# Antibody Fv design against a 4'-phosphopantetheinyl transferase domain

The target was a 4'-phosphopantetheinyl transferase domain-containing protein from Agaricomycetes.

Target sequence: MGVLGIGIDLLHIPRFRAVLARRGPTKMVQRILTAKERDEYLTLREDAHRLRFLGVRWAVKEAAYKALYPSFRLTWKDLSFTREGASPKPILNLESPTPGNPHLKMHASVSHDGEYIIAQVLAEHLP

Starting Fv, numbered sequentially along each chain: VH: QVQLQQSGAELMNPGASVKISCKSTGYTFRNIIIEWVKQRPGHGLEWMGEIDLYFGLTNHNEKFKGKAIFTADASSNTAYMELSSLTSEDSAVYYCARALNPKQLAFAYWGQGTLVTVSA VL: DVLMTQTPLSLPVSLGDQASISCRSSQTVVPGDLSNSFEWYLQKPGQSPKLLIYKISNRASGVPDRVSGSGSGTDFTLKISRVEAEDLGVYYCFQFHKGRLTFGGGTKLEIK

Predicted complex (target, then binder):
């Protein structure tokens, strides 16, 4: 029981844009986002909104990785940062059940200002 | 396409330190972990520890905590391992290894090995 | 800590024989659990190790169908249905368990 870890990721949007351009933005979307996240991504019309959407998911998933490394080796598709039901904010979920860790809970917070996105993830083991 | 190139063989005196390198080429993804594996002559494989190449996070086999230090240069995709206070027990081939991509964690790629020989 | 026990330590065979190598772990491997995995590696003489089997039973690229992995819980087996010269070498089982990475002691597959 208790806190398993805390992770933080600071993302510089212009640097992130360069990474996407070099590696192929379509391929990066396919590799970073789950199907549900990708459906939401595709509803966005403006390049700036798409870039921020993807940057937020990148930063949250990076923070989650750091919070749980080395006990868990999370990949991009293991995590989804989506709105559920009537929730006004996205929540961070594991996409697959983890039978050995049924009480794993993750809490995410995201902020952006200017050219930066910051994400923090607290992972805890509930009783 | 992915290759791990390790630095060359080292002949070292007891008590010295040695730093060996492992450069990943053909790599395109973040969150790559470089594993370090020791093999003494006539012995099996022994996991020493690892470093996340991008974040610099490390995880040690407790046996090697204090013996091995892992560092990385993310800009050159190079991991380093420094071995200190060398003894004959440190004479071995040291391998680096990594996964195919972030989704597959098995050690799909292995370096050629670096022979470290500690003389009397 | 994780203890991996391979048997036998040495397995002499004739070409064409079936070979079976066992590995027992002190820690359960749960399929689909992001905190663990189980693999098999082969090291041929003078070469670096190479991945044979990942996630208990999946063959890595280039591994022939005659090589298979199976098992559950704490008991795992690697089988070679018809041993060929290229199969000779030392086989290692391997487990990732909650940040702990451990090789088995190895099983040498060699000619009688």
């Amino acid at each position: 029981m208790g806190v398993l870890g805390i992770g933080i990721d600071l993302l510089h949007i212009p640097r992130f844009r360069a990474v996407l351009a070099r590696r192929g933005p379509t391929k990066m979307v396919q590799r970073i986002l789950t199907a549900k996240e990708r459906d939401e991504y595709l509803t966005l019309r403006e390049d700036a909104h798409r870039l921020r959407f993807l940057g937020v998911r990148w930063a949250v998933k990076e923070a989650a990785y750091k919070a749980l490394y080395p006990s868990f080796r999370l990949t991009w598709k293991d995590l989804s940062f989506t709105r559920e039901g009537a929730s006004p904010k996205p929540i961070l979920n594991l996409e697959s059940p983890t039978p050995g860790n049924p009480h794993l809970k993750m809490h995410a917070s995201v902020s952006h200002d200017g050219e930066y996105i910051i994400a923090q993830v607290l992972a805890e083991h509930l009783p | 396409q992915v290759q791990l190139q390790q630095s060359g063989a080292e002949l070292m005196n007891p008590g010295a330190s040695v730093k060996i390198s492992c450069k990943s080429t053909g790599y395109t993804f973040r969150n790559i972990i470089i594993e370090w594996v020791k093999q003494r002559p006539g012995h099996g494989l022994e996991w020493m520890g690892e470093i996340d190449l991008y974040f610099g996070l490390t995880n040690h086999n407790e046996k090697f905590k204090g013996k091995a230090i892992f560092t990385a240069d993310a800009s050159s995709n190079t991991a380093y391992m420094e071995l200190s206070s060398l003894t004959s027990e440190d004479s071995a081939v040291y391998y680096c290894a990594r996964a195919l991509n972030p989704k597959q964690l098995a050690f799909a790629y292995w370096g050629q090995g670096t022979l470290v020989t500690v003389s009397a | 800590d994780v203890l991996m026990t391979q048997t036998p330590l040495s397995l002499p065979v004739s070409l064409g024989d079936q070979a079976s190598i066992s590995c027992r772990s002190s820690q359960t491997v749960v399929p689909g659990d992001l905190s663990n995995s189980f693999e098999w590696y082969l090291q041929k003489p003078g070469q670096s190790p190479k991945l044979l089997i990942y996630k208990i039973s999946n063959r890595a690229s280039g591994v022939p169908d005659r090589v298979s992995g199976s098992g559950s819980g704490t008991d795992f087996t690697l089988k070679i249905s018809r041993v060929e010269a290229e199969d000779l070498g030392v086989y290692y089982c391997f487990q990732f368990h909650k940040g702990r990475l451990t090789f088995g002691g190895g099983t040498k597959l060699e000619i009688k």

All structures and binding outcomes described here came from computational prediction, not from measurement.

## CDR-H2 and its surroundings at target Y69 and R73

The first variant, heavy-chain E50Y/T58Y with light-chain L101T, gave a large predicted loss against the starting design, which remained the baseline. Heavy-chain E50 had packed against and hydrogen-bonded to target Y69 while forming a salt bridge with target R73. Heavy-chain T58 had only grazed target Y69, and light-chain L101 target R73. The variant could not be placed reliably on the target. Removal of the carboxylate was the obvious suspect, although three mutations shared the result.

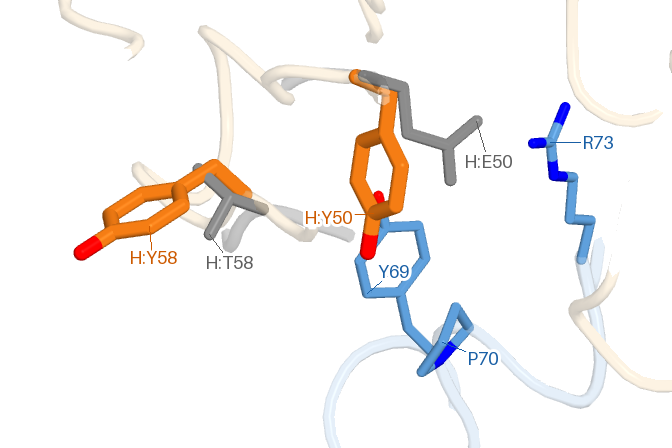
Heavy-chain E50Y/T58Y overlaid on the baseline pose near target Y69, P70 and R73, with old side chains in gray, new ones in orange and target residues in blue. In every panel, a dashed line is a polar contact in that particular model; the text counts only contacts that most of the models share.

Heavy-chain E50L, tested alone, was also predicted to bind far more weakly, again without a dependable pose. Leucine can pack against a ring but offers neither a charge nor a side-chain hydrogen bond. Both replacements of E50 were uncharged, which suggested that this position needed an acid to pair with target R73.

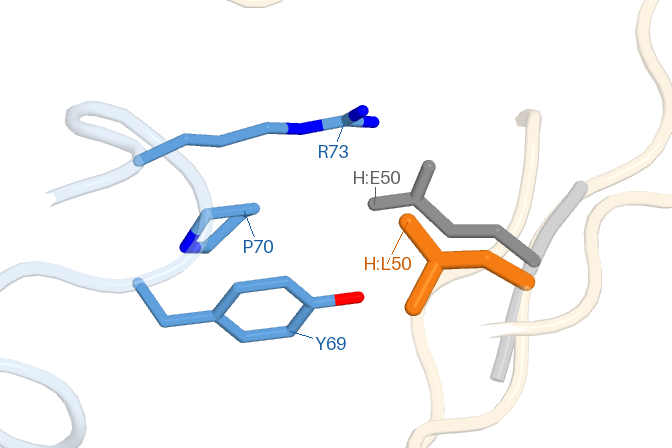
Heavy-chain E50L overlaid on the baseline pose near target Y69, P70 and R73.

## CDR-H1 and the CDR3 loops

Heavy-chain N31S produced a large predicted loss as well. The asparagine had made only marginal contact with target W76, yet the serine variant had no well-defined binding mode. The contacts did not explain this; N31 may have helped to shape its own loop.

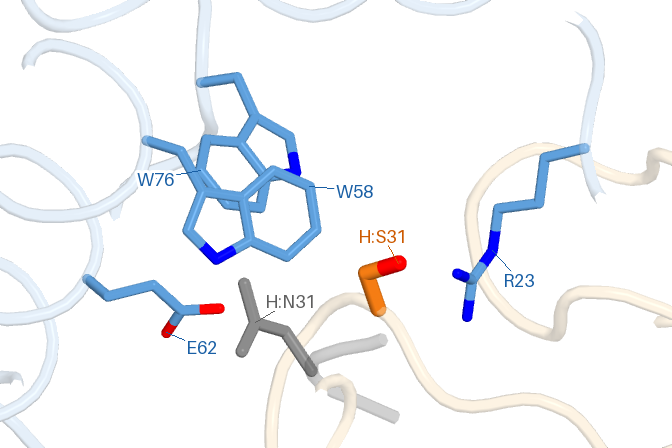
Heavy-chain N31S with target R23, W58, E62 and W76.

Combining heavy-chain P102H with light-chain G99V/L101E led to much weaker predicted binding. All three original residues lay at the fringe of the interface: heavy-chain P102 by target T75, light-chain G99 by target P70 and S71, and light-chain L101 by target R73. No reliable complex emerged. Replacing a proline and a glycine could have altered both CDR3 backbones, and the glutamate added a charge, but these effects could not be separated.

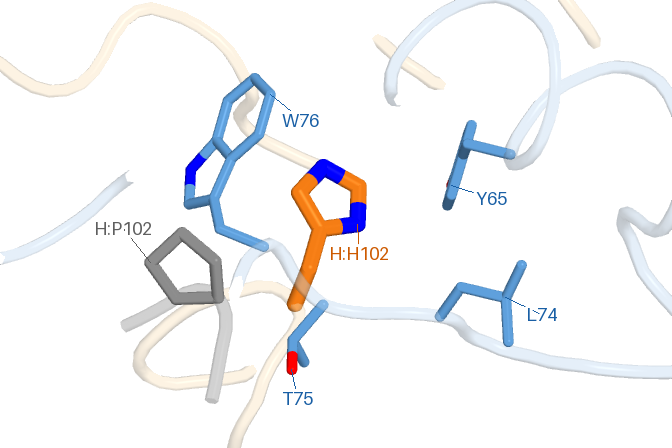
Heavy-chain P102H overlaid on the baseline pose near target Y65, L74, T75 and W76.

Heavy-chain R30K brought a predicted gain and became the baseline. Arginine had packed against target W58 and formed a salt bridge with target E62. Lysine kept both interactions and also packed against E62. Elsewhere, heavy-chain F29 reached target W76, light-chain F96 reached target S71, and light-chain L34 formed a backbone-to-backbone hydrogen bond with target R73. The slimmer cation may have let the Fv settle more closely while preserving the charge pair.

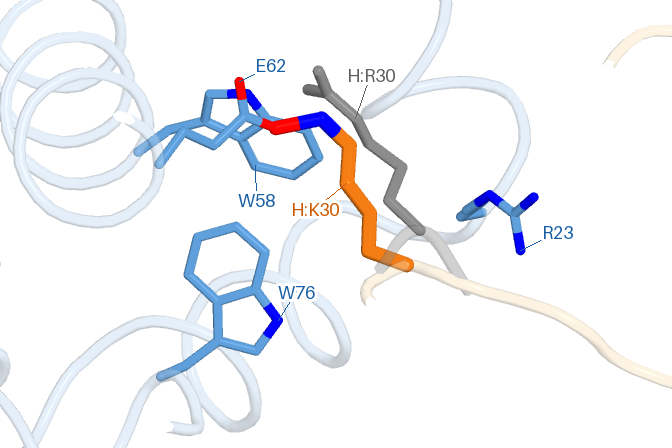
Heavy-chain R30K with target R23, W58, E62 and W76.

## Loops facing target E62 to D78

With heavy-chain L53F/F55L and light-chain S35N, the Fv was predicted to bind much more weakly. Heavy-chain F55 had lain across target E62, Y65 and K66, whereas leucine reached only the last two. Heavy-chain position 53 had no stable contact in either form, and light-chain position 35 packed against target F72 in both. Heavy-chain P102 also lost its packing against target T75. The ring at heavy-chain 55 plausibly covered this helix better, although that mutation was not isolated.

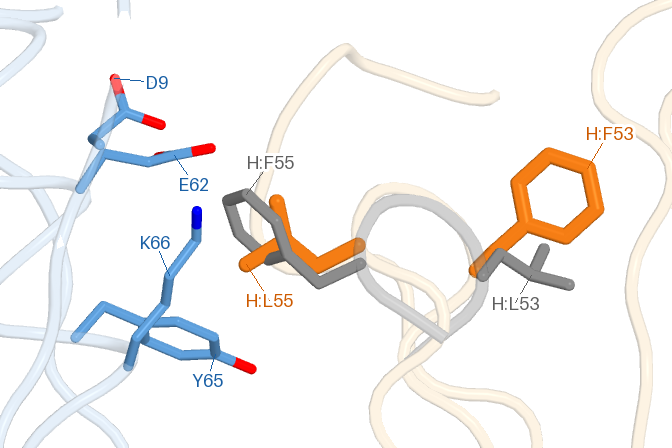
Heavy-chain L53F/F55L with target D9, E62, Y65 and K66.

Heavy-chain L105Q with light-chain L34R/L101F was predicted to bind more tightly, and all three mutations entered the baseline. Light-chain L34 had packed against target D78 and bonded to target R73 through its backbone. Arginine formed a salt bridge with D78, hydrogen-bonded to the R73 backbone and packed against target P99. Heavy-chain Q105 packed against target R73, where the leucine no longer held a steady contact, while light-chain position 101 stayed peripheral.

Heavy-chain Y54 also gained a hydrogen bond to target E62, while heavy-chain K30 lost its salt bridge there and heavy-chain Y27 lost its packing against target R31. Placing a cation beside target D78 was an appealing explanation for the gain, but the credit belonged to the combination.

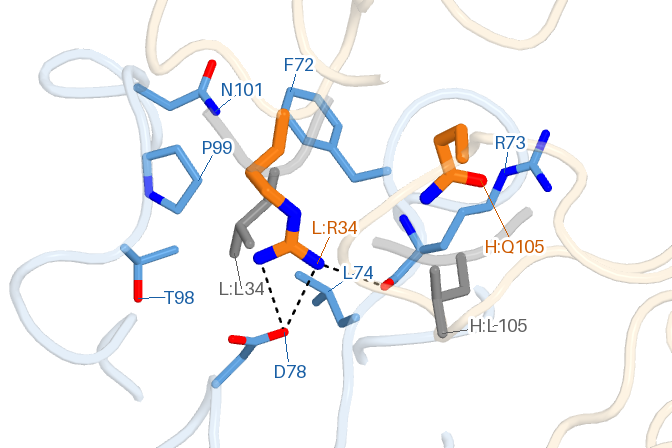
Light-chain L34R and heavy-chain L105Q with target F72, R73, L74, D78, T98, P99 and N101.

A large predicted loss followed heavy-chain N31L with light-chain G32N/F96L. Heavy-chain position 31 went from brushing target L74 to packing against target Y65, and light-chain position 32 gave up a faint contact with target P99. Light-chain F96 had packed against target R73, which leucine scarcely reached. An aromatic face suits an arginine side chain, so its removal may have been costly. So may the loss of heavy-chain N31, given the earlier serine result.

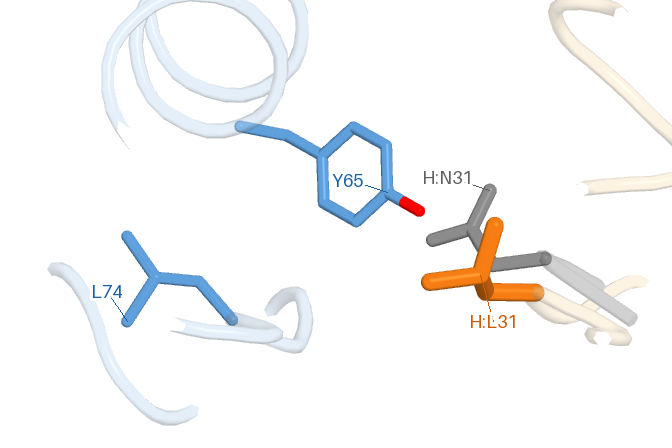
Heavy-chain N31L with target Y65 and L74.

## CDR-H2 along the target Y65 helix, with CDR-L1

The variant carrying heavy-chain D52A/F55L and light-chain D33F was predicted to bind far more weakly than the baseline. Heavy-chain D52 had hydrogen-bonded to and packed against target Y65, with heavy-chain F55 covering target E62, Y65 and K66. Light-chain D33 had sat loosely near target F72 and P99 to N101. The new pose was too uncertain to interpret. Removing a hydrogen-bond acceptor and an aromatic ring together probably undermined the hold on target Y65, though the light-chain mutation could have contributed.

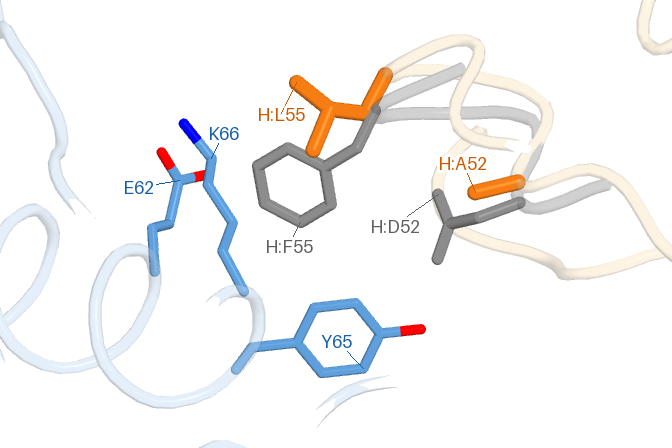
Heavy-chain D52A/F55L overlaid on the baseline pose near target E62, Y65 and K66.

For heavy-chain L57V/N59K with light-chain D33R, the predicted loss was again large. Heavy-chain L57 had packed against target Y69, and heavy-chain N59 against target Y69 and P70, while light-chain D33 had only light contacts. This variant also lacked a trustworthy pose. Valine may have been too short, and the added positive charge may have suited a surface bearing target K66 and R73 poorly.

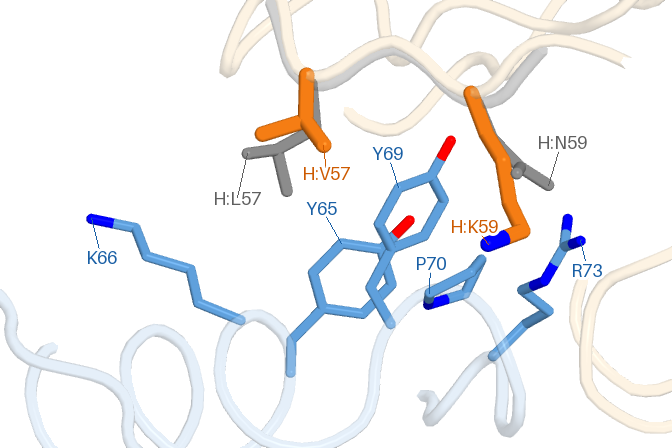
Heavy-chain L57V/N59K overlaid on the baseline pose near target Y65, K66, Y69, P70 and R73.

## CDR-H3 and the light chain around target R73 to D78

Heavy-chain P102G with light-chain D33S/R34G resulted in a predicted loss. Glycine at light-chain 34 still hydrogen-bonded to the backbone of target R73, but the salt bridge to target D78 and the packing against target P99 disappeared. Heavy-chain position 102 went from packing against target R73 and T75 to grazing T75, and light-chain position 33 remained loosely engaged.

Heavy-chain T28, F29 and I33 gained contacts with target R23, W58 and Y65, respectively, while heavy-chain Y54 lost its bond to target E62. The outcome was consistent with a useful role for light-chain R34, without proving it.

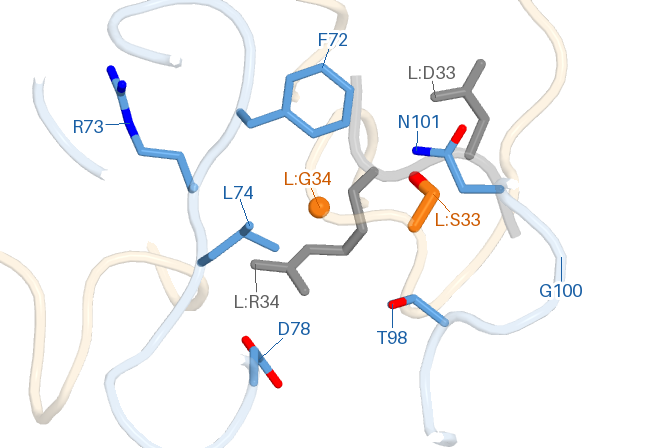
Light-chain D33S/R34G with target F72, R73, L74, D78, T98, G100 and N101.

Heavy-chain P102S with light-chain N36S/F101L yielded a predicted gain and was carried forward, restoring the original leucine at light-chain 101. The mutated sites explained little. Heavy-chain S102 only grazed target T75, giving up the proline's packing, light-chain position 36 had no stable contact before or after, and light-chain position 101 stayed marginal.

The gains lay elsewhere: heavy-chain K30 recovered its salt bridge with target E62, heavy-chain F29 packed against target W58, and heavy-chain L57 against target K66. Heavy-chain Y54 lost its hydrogen bond to target E62, and the light-chain R34 side chain lost its bond to the target R73 backbone. An indirect adjustment of the loops seemed likely. Because serine also shed the proline's packing, that change alone was unlikely to explain the preceding variant's loss.

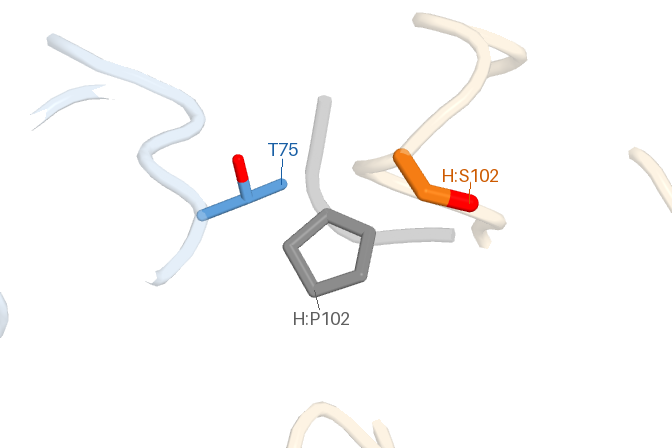
Heavy-chain P102S beside target T75, with the previous binder overlaid on the new pose.

## CDR-L3 at target P70 to F72

Light-chain G99D was predicted to bind more weakly and was not kept. Glycine had skimmed target P70 and S71. Aspartate packed against P70, and light-chain K98 gained a backbone hydrogen bond to target R73. However, R73 lost both its salt bridge with heavy-chain E35 and its backbone bond with light-chain R34. A side chain at this position may have disturbed the arrangement around that arginine.

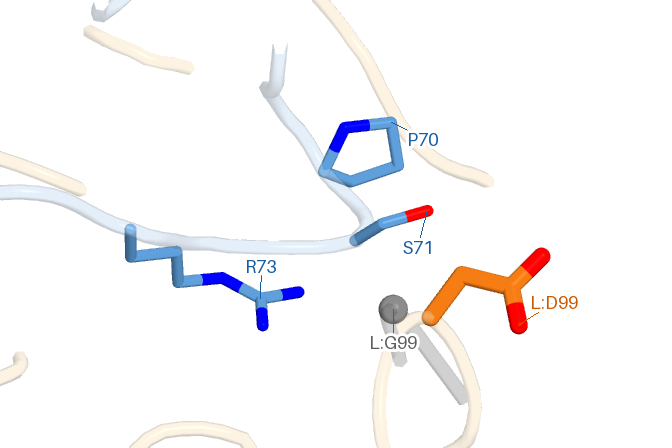
Light-chain G99D with target P70, S71 and R73.

Light-chain K98Y left predicted binding essentially unchanged, so the baseline stood. Lysine had made slight contact with target P70 and S71, whereas tyrosine packed against target S71 and F72. The extra packing at this edge apparently offered no net benefit.

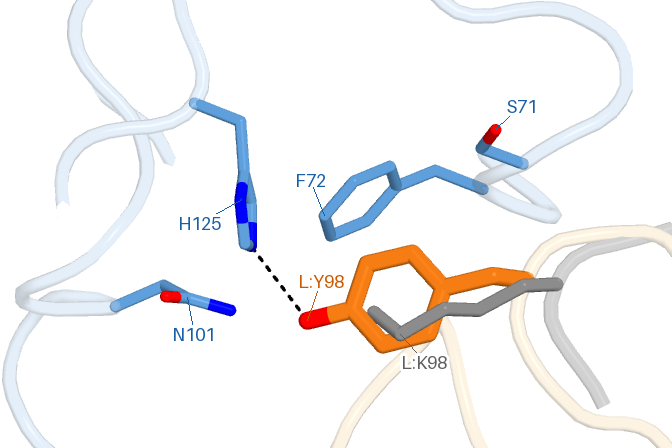
Light-chain K98Y with target S71, F72, N101 and H125.

## The interface as a whole

The best design carried heavy-chain R30K/P102S/L105Q and light-chain L34R/N36S. It was predicted to bind far more tightly than the starting Fv, with a confidently modelled interface.

Final sequence: VH: QVQLQQSGAELMNPGASVKISCKSTGYTFKNIIIEWVKQRPGHGLEWMGEIDLYFGLTNHNEKFKGKAIFTADASSNTAYMELSSLTSEDSAVYYCARALNSKQQAFAYWGQGTLVTVSA VL: DVLMTQTPLSLPVSLGDQASISCRSSQTVVPGDRSSSFEWYLQKPGQSPKLLIYKISNRASGVPDRVSGSGSGTDFTLKISRVEAEDLGVYYCFQFHKGRLTFGGGTKLEIK

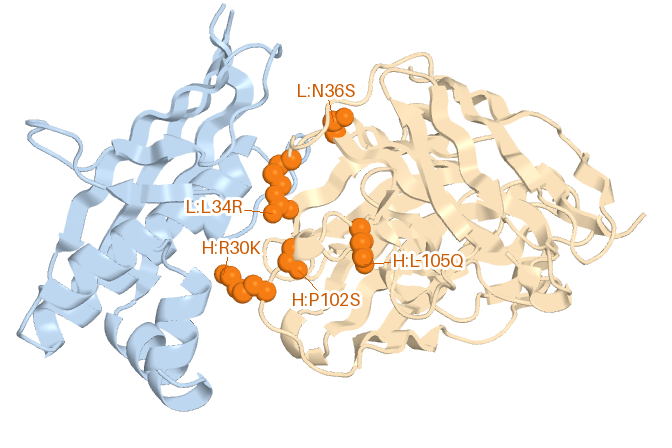
The whole final complex, with the target in pale blue, the binder in pale orange and side chains that differ from the start as orange spheres.

The predictions favored a binder that surrounded target R73, with acids at heavy-chain 35 and 50 and an aromatic ring at light-chain 96. Along the adjacent target helix, they favored a hydrogen-bond acceptor at heavy-chain 52 for Y65, phenylalanine at heavy-chain 55 across E62, Y65 and K66, and leucine at heavy-chain 57 against K66 and Y69. These aromatic and helix-facing positions were tested only in combinations.

On the flanks, the preferred design paired cations with target acids: heavy-chain K30 with E62 and light-chain R34 with D78. Heavy-chain F29, never mutated, supplied broad packing against target R23, M28, R31, W58 and W76.

The predictions argued against removing the charge at heavy-chain 50, replacing heavy-chain N31 or putting aspartate in place of light-chain G99. Added peripheral packing was not enough by itself, and it was disfavored when it came at the expense of the bonds to target R73.